The target is the bacterial putative septation protein SpoVG.

Target sequence: MRITDVRLRTVKNENELKLKAYADVTFEECFVIHGLKVIDGQKGMFVAMPSRKMPDGEYKDIAHPITPELRKDITDSVIAKYKEVMSQEITPIEVVEEEIVEE

Starting binder sequence: SNSADEAAYIAYDAEEARPVMVDILEDAAKKAKKKGITDPEEDEDGKYVSPKQVKELKRLLDKLSPSDISRVFRGYLNEGLSPGQILREVRRRA

A model of the two together, with the target as the first chain:
Amino acid sequence: MRITDVRLRTVKNENELKLKAYADVTFEECFVIHGLKVIDGQKGMFVAMPSRKMPDGEYKDIAHPITPELRKDITDSVIAKYKEVMSQEITPIEVVEEEIVEE
Amino acid sequence: SNSADEAAYIAYDAEEARPVMVDILEDAAKKAKKKGITDPEEDEDGKYVSPKQVKELKRLLDKLSPSDISRVFRGYLNEGLSPGQILREVRRRA
Repeated sequence: MRITDVRLRTVKNENELKLKAYADVTFEECFVIHGLKVIDGQKGMFVAMPSRKMPDGEYKDIAHPITPELRKDITDSVIAKYKEVMSQEITPIEVVEEEIVEE
Repeated sequence: SNSADEAAYIAYDAEEARPVMVDILEDAAKKAKKKGITDPEEDEDGKYVSPKQVKELKRLLDKLSPSDISRVFRGYLNEGLSPGQILREVRRRA
């Protein structure tokens, strides 16, 4: 099952502890899962699947991979997209300082 | 019908969630020290914790089932649990 699109919305709330973005993942150009969460801890990034509150008051994932291969593909694709989006938010003005050091 | 696949997923999810919860409480303890909070354990909003509470969290997380770890972490993700609230939920399930 192939991932064919990842859409990402970054979180800019300074009060947010570890949640960095929401993601939507499209499979085979025909099926989308909404509401994946990108979590960034000091030891690395984690992708949480969407969940809902059950009648017993606990949350349960409403969708998740069952094979390690698909789990890795989802995680890697979403994190790669997050890093791509964040790199596009970096201004080029900092590059000038590196050229000065070349002396 | 595939209870082995569900258990494997939950175990994987819990192992990813564990270090994030530790980071959350470690950051809260560092903030308390930086701000000079003398009684972080008495904070009603639970935004600060003590180094003793961080050590307690780590110990309790080693005793919880993967399912309980995943449930506490989902509470953080969906309810916005504070560091103190995370510890309280871990204690309740331990």

All structures and effects on binding are computed predictions, not laboratory measurements.

## Mutant 1

Y9V+G75P is disfavored by the calculation, so the starting design remains the running best. Binder Tyr9 hydrogen-bonds to target Asp61 and rests against His64 and Pro65, whereas valine lacks the hydroxyl and meets target Thr67, Pro68 and Arg71. Binder Pro75 contacts target Tyr59 but may strain helix 3, so either mutation could be responsible.

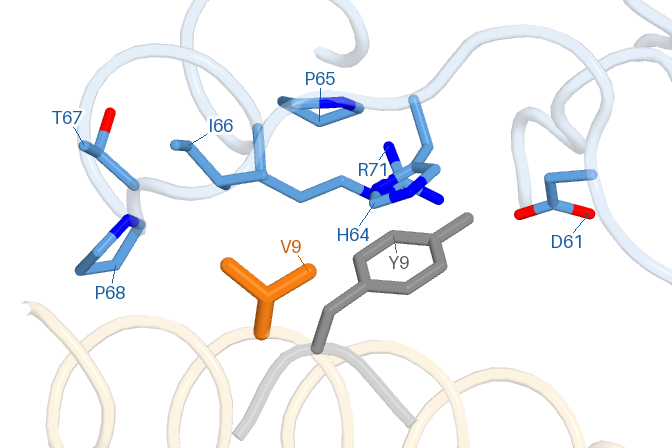
Y9V near target Asp61, His64, Pro65 and Arg71, with the old side chain gray, the new one orange and target residues blue. Only one of the repeated predictions is pictured each time, with dashes for its possible hydrogen bonds; only those that persist from model to model count as bonds in the text.

## Mutant 2

The calculation favors R71N+R74K, which becomes the running best. In binder helix 3, Arg71 only leans on target Glu58, while Asn71 adds hydrogen bonds to that residue and the Tyr59 backbone. Binder Lys74 preserves the salt bridge to target Asp61. The short amide may account for the gain, although neither mutation is tested alone.

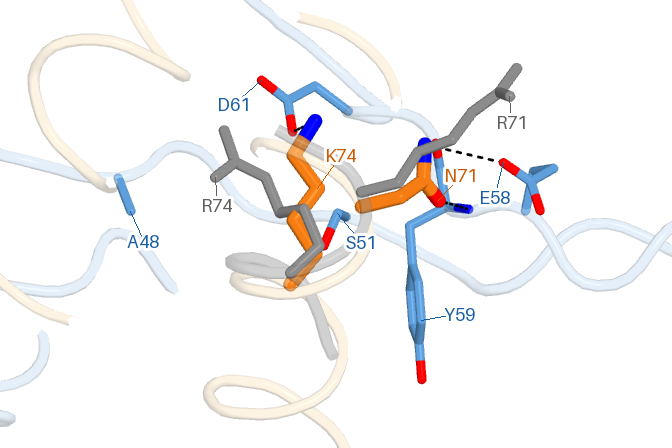
R71N+R74K beside target Glu58, Tyr59 and Asp61.

## Mutant 3

Y12Q+D23L makes little difference and is not kept. In binder helix 1, Gln12 touches target Arg71 as tyrosine does. Binder Leu23 trades hydrogen bonds with target Gln42 for packing against Lys18, and a new salt bridge between binder Glu16 and target Arg71 may help compensate.

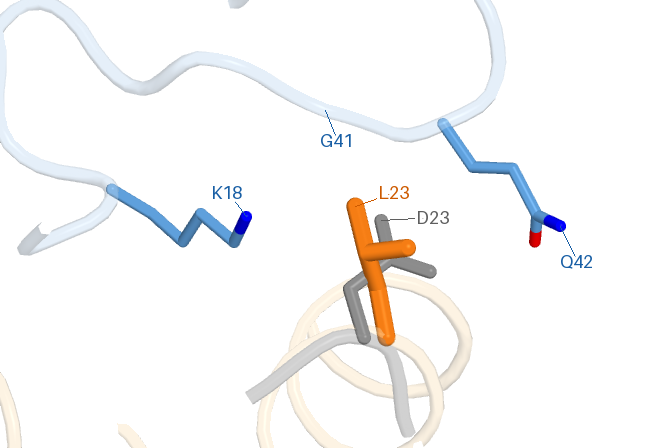
D23L near target Lys18, Gly41 and Gln42.

## Mutant 4

D13L+F73M is favored and carried forward. Binder Asp13 has no stable partner, whereas Leu13 lies against target Phe46. Binder position 73 meanwhile switches from target Phe46 to Ile39. Together the mutations probably cover this hydrophobic patch better while removing a poorly placed charge.

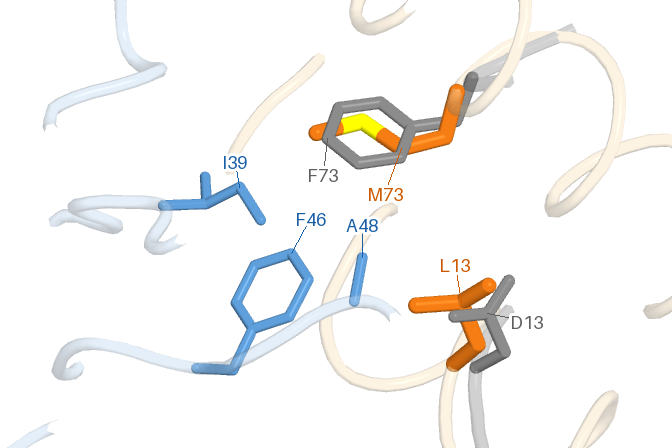
D13L+F73M with target Ile39, Phe46 and Ala48.

## Mutant 5

The calculation disfavors Y9R+Y76R. Binder Arg9 and Arg76 form salt bridges with target Asp61 and Glu16, respectively, but the tyrosines' hydrogen bonds to the target backbone at Met49 and Lys18 disappear. Charge pairing seems a poor substitute for those bonds and the aromatic packing.

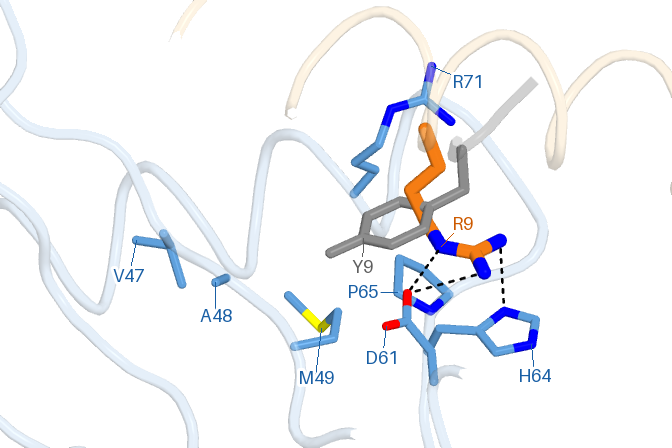
Y9R near target Met49, Asp61, His64 and Pro65.

## Mutant 6

D23F+L77R is strongly disfavored. The mutant cannot be placed reliably on the target, so its contacts are unknown. In the running best, Leu77 sits among target Leu19, Lys37 and Ile39, a partly nonpolar, partly positive site likely to resist arginine. Binder Phe23 also lacks the carboxylate that bonds to the target Gln42 backbone.

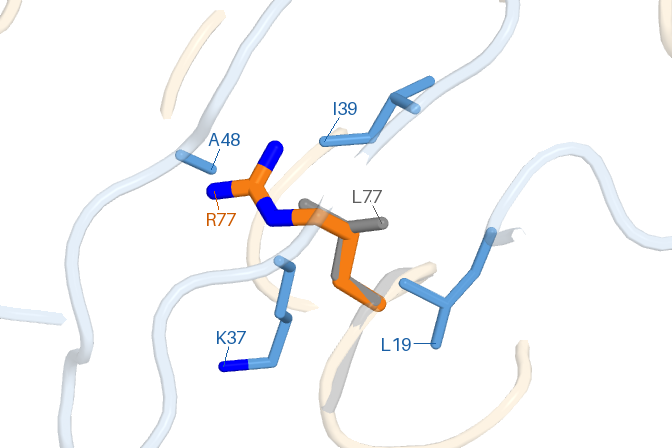
L77R, overlaid on the earlier design's pose, near target Leu19, Lys37 and Ile39.

## Mutant 7

D23G+E79W is disfavored by a wide margin. Binder Trp79 retains a hydrogen bond to target Tyr59 but gives up glutamate's salt bridge to Lys53, and binder Gly23 hardly reaches target Gln42. Losing polar contacts on both interface helices may explain the drop.

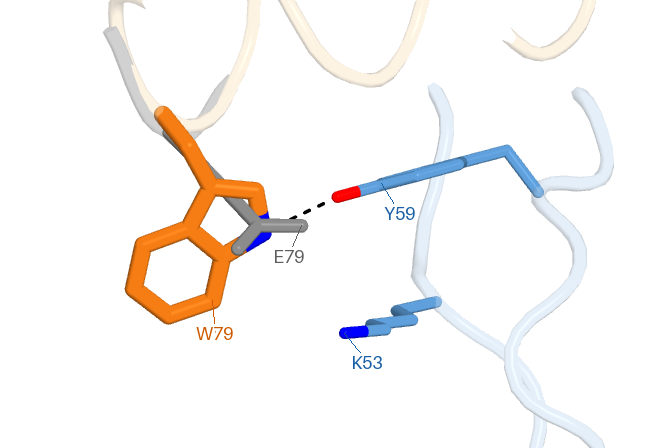
E79W beside target Lys53 and Tyr59.

## Mutant 8

The calculation strongly disfavors Y76I+R92Y. Binder Ile76 touches target Leu17 but cannot reproduce tyrosine's hydrogen bond to the Lys18 backbone. In binder helix 4, Arg92 only grazes target Glu58, and its replacement has no lasting contact. This points toward position 76 without isolating it.

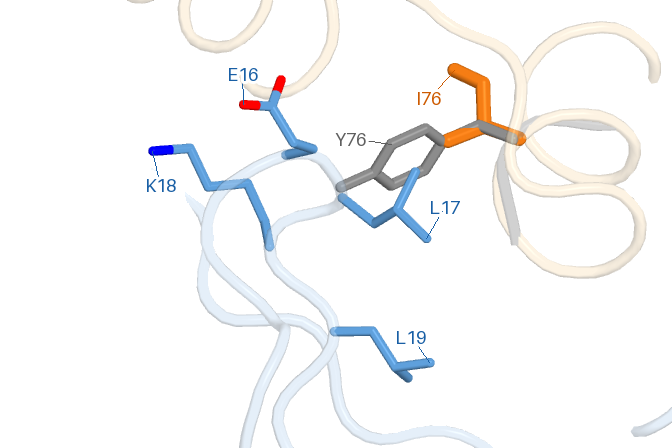
Y76I along target Glu16, Leu17, Lys18 and Leu19.

## Mutant 9

L13I+E79F is heavily disfavored. Binder Ile13 still meets target Phe46, while binder Phe79 lies against target Arg52, Lys53 and Tyr59 without glutamate's salt bridge or hydrogen bond. The binder shifts, and its Tyr9 loses the bond to the target Met49 backbone, suggesting that the cost spreads across the interface.

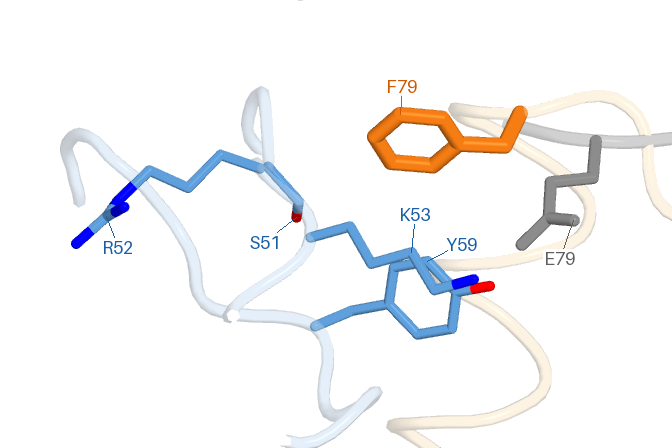
E79F near target Arg52, Lys53 and Tyr59.

## Mutant 10

Favored by the calculation, D5G+E16K becomes the running best. Binder Asp5 rests on target Ile66, which glycine only brushes, and binder Lys16 contacts target Phe46 as glutamate does. Binder Glu6 gains a contact with target His64, but these small differences do not clearly explain the improvement.

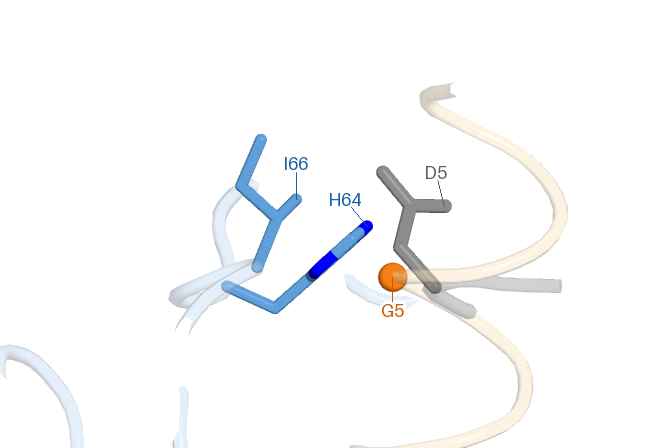
D5G near target His64 and Ile66.

## Mutant 11

K74L+Y76T is disfavored. Binder Leu74 stays against target Ser51 and Tyr59 but cannot form the salt bridge to Asp61. The short binder Thr76 loses target Lys18 and scarcely reaches Leu17. Either loss could account for the result.

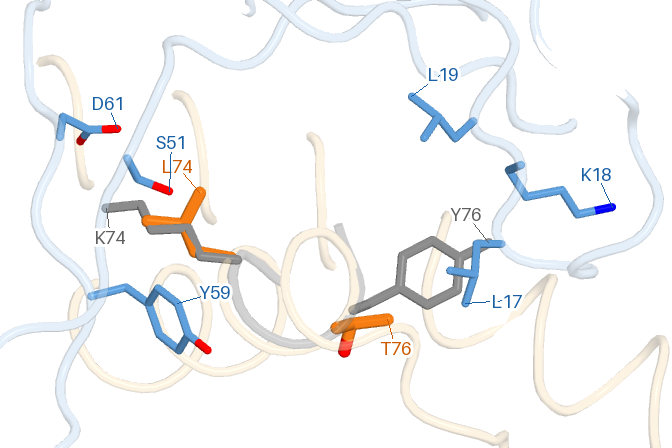
K74L+Y76T with target Leu17, Lys18, Ser51, Tyr59 and Asp61.

## Mutant 12

The calculation is indifferent to E6R+E26S, and the running best stands. Binder Arg6 still touches target His64 but loses both the salt bridge to Lys60 and the likely repulsion from Asp61, effects that may cancel. Binder position 26 has no regular partner before or after.

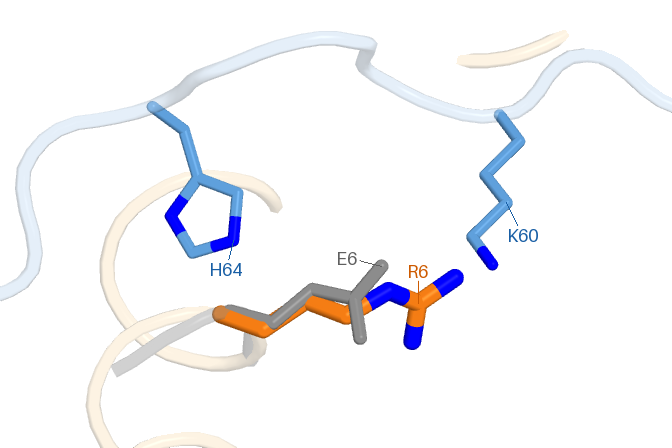
E6R near target Lys60 and His64.

## Mutant 13

M73F+K74H is neither favored nor disfavored, and is set aside. Binder Phe73 spans target Ile39 and Phe46, although binder Leu77 loses target Leu19. Binder His74 replaces the salt bridge with hydrogen bonds to target Ser51 and Asp61, suggesting that a polar partner can suffice here.

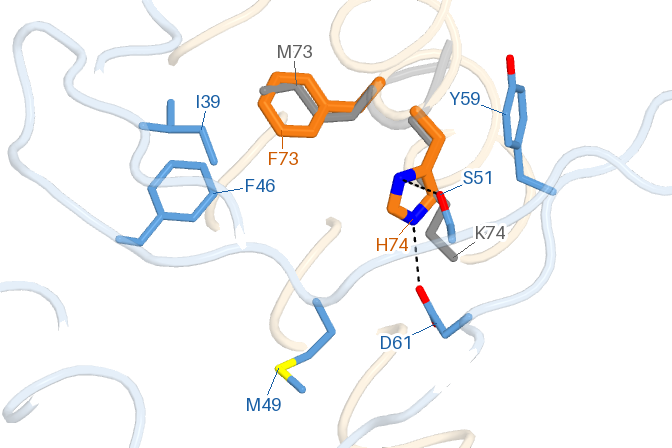
M73F+K74H with target Ile39, Phe46, Ser51 and Asp61.

## Mutant 14

E26I+K31Q comes out level with the running best and is not adopted. Binder Gln31 drops the salt bridge to target Glu16, and binder Ile26 remains out of steady contact. That bridge appears to contribute little.

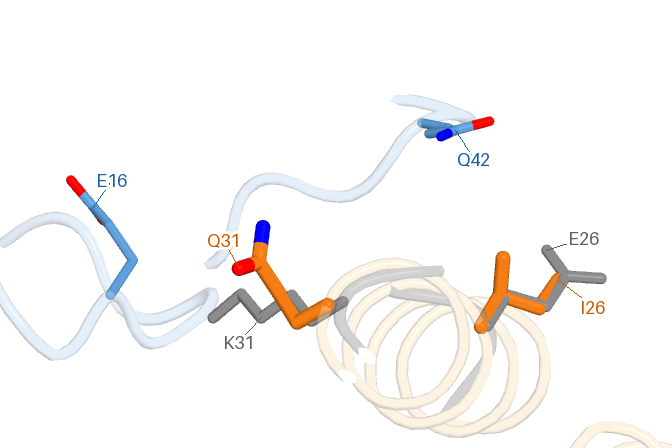
E26I+K31Q with target Glu16 and Gln42.

## Mutant 15

With E26D+E79D the calculation shows no clear preference, so the running best is unchanged. Binder Asp79 packs less than glutamate but keeps the salt bridge to target Lys53 and the hydrogen bond to Tyr59. Binder Asp26 finds no partner. The carboxylate at position 79 seems more important than side-chain length.

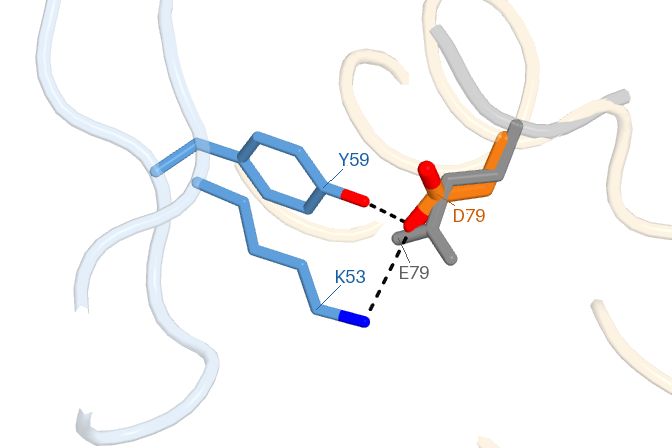
E79D beside target Lys53 and Tyr59.

## Mutant 16

E6T+V20L is roughly neutral and is not retained. Binder Thr6 exchanges the salt bridge with target Lys60 for a hydrogen bond to His64. Like valine, binder Leu20 touches target Lys18, Ile39 and Phe46, so the site apparently accepts a slightly larger aliphatic group.

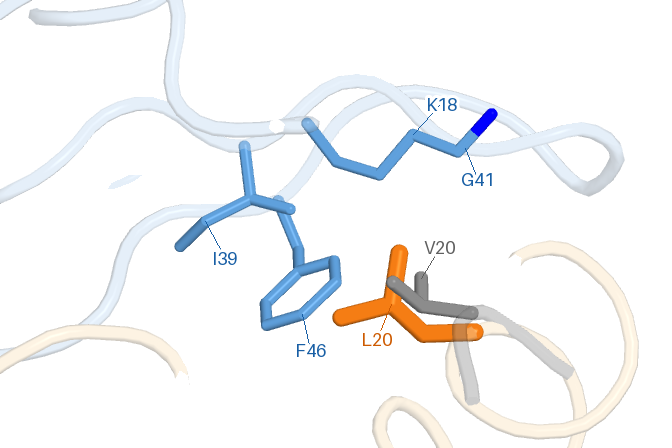
V20L among target Lys18, Ile39 and Phe46.

## Mutant 17

The calculation sharply disfavors G5I+K16W. Binder Ile5 reaches target Ile66, and binder Trp16 extends from target Phe46 to Lys43 and Gly44. However, binder Glu6 loses target Lys60 and His64, and binder Tyr9 loses its bond to target Met49. The added bulk may unseat helix 1.

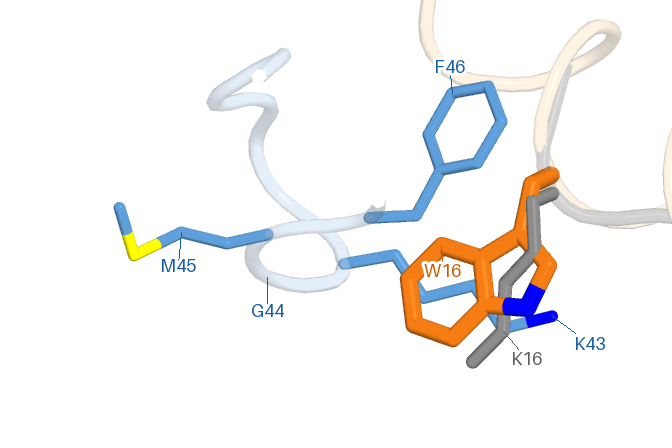
K16W near target Lys43, Gly44 and Phe46.

## Mutant 18

E6K+E26K leaves the prediction about the same and is not kept. Binder Lys6 holds the contact with target His64 without bridging to Lys60, and binder Lys26 makes no stable contact. Both positions appear tolerant of charge reversal.

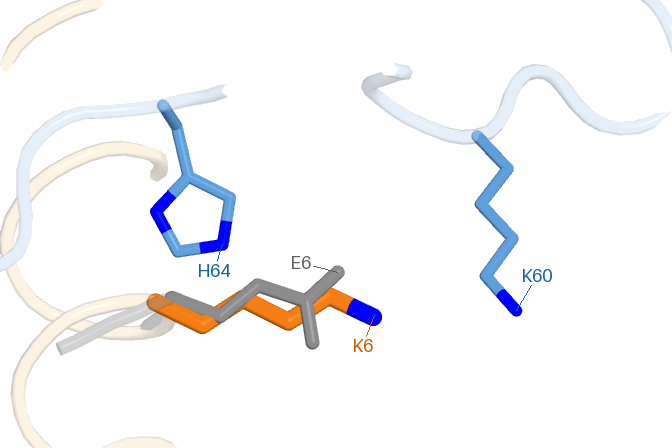
E6K near target Lys60 and His64.

## Mutant 19

Y12D+K16F is disfavored by the calculation. Binder Asp12 adds a salt bridge to target Arg71, and binder Phe16 spreads from target Phe46 to Ile39, Gly41 and Met45. Binder Tyr9, however, leaves target Asp61 and His64 for Phe46 and Arg71. As in mutant 17, local gains may come at the expense of contacts earlier in helix 1.

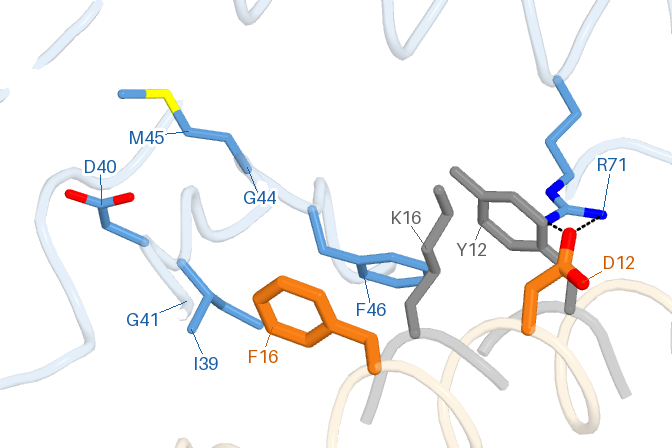
Y12D+K16F with target Ile39, Met45, Phe46 and Arg71.

## Final design and target preferences

The overall best is mutant 10, which carries D5G+D13L+E16K+R71N+F73M+R74K. The calculation strongly favors it over the start and predicts its interface with confidence.

Final binder sequence: SNSAGEAAYIAYLAEKARPVMVDILEDAAKKAKKKGITDPEEDEDGKYVSPKQVKELKRLLDKLSPSDISNVMKGYLNEGLSPGQILREVRRRA

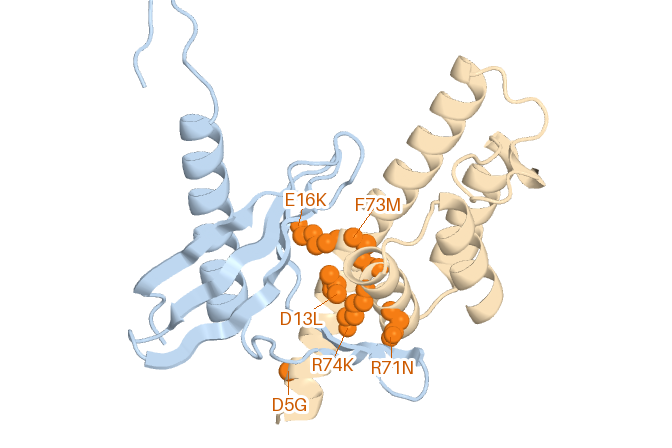
The final complex, with the target pale blue, the binder pale orange and side chains that differ from the start as orange spheres.

Because every mutation is paired, preferences at single positions are inferences. The predictions favor a nonpolar center, with binder Leu13, Val20, Met73 and Leu77 covering target Leu19, Ile39 and Phe46. Leucine at 20 and phenylalanine at 73 are tolerated. Binder Tyr9 and Tyr76 supply rings that pack while hydrogen-bonding to the target backbone at Met49 and Lys18.

Around this center, the predictions favor matched polar groups on the binder: asparagine at 71 for the target Tyr59 backbone, lysine or histidine at 74 for target Asp61, and a carboxylate at 79 for target Lys53 and Tyr59. Binder positions 6, 26 and 31 accept the substitutions tried.

The calculation argues against replacing either of those tyrosines, placing aromatics at 16 or 79, making 74 nonpolar or putting arginine at 77. Extra contacts from bulky side chains do not improve predicted binding when established hydrogen bonds and salt bridges are lost in exchange.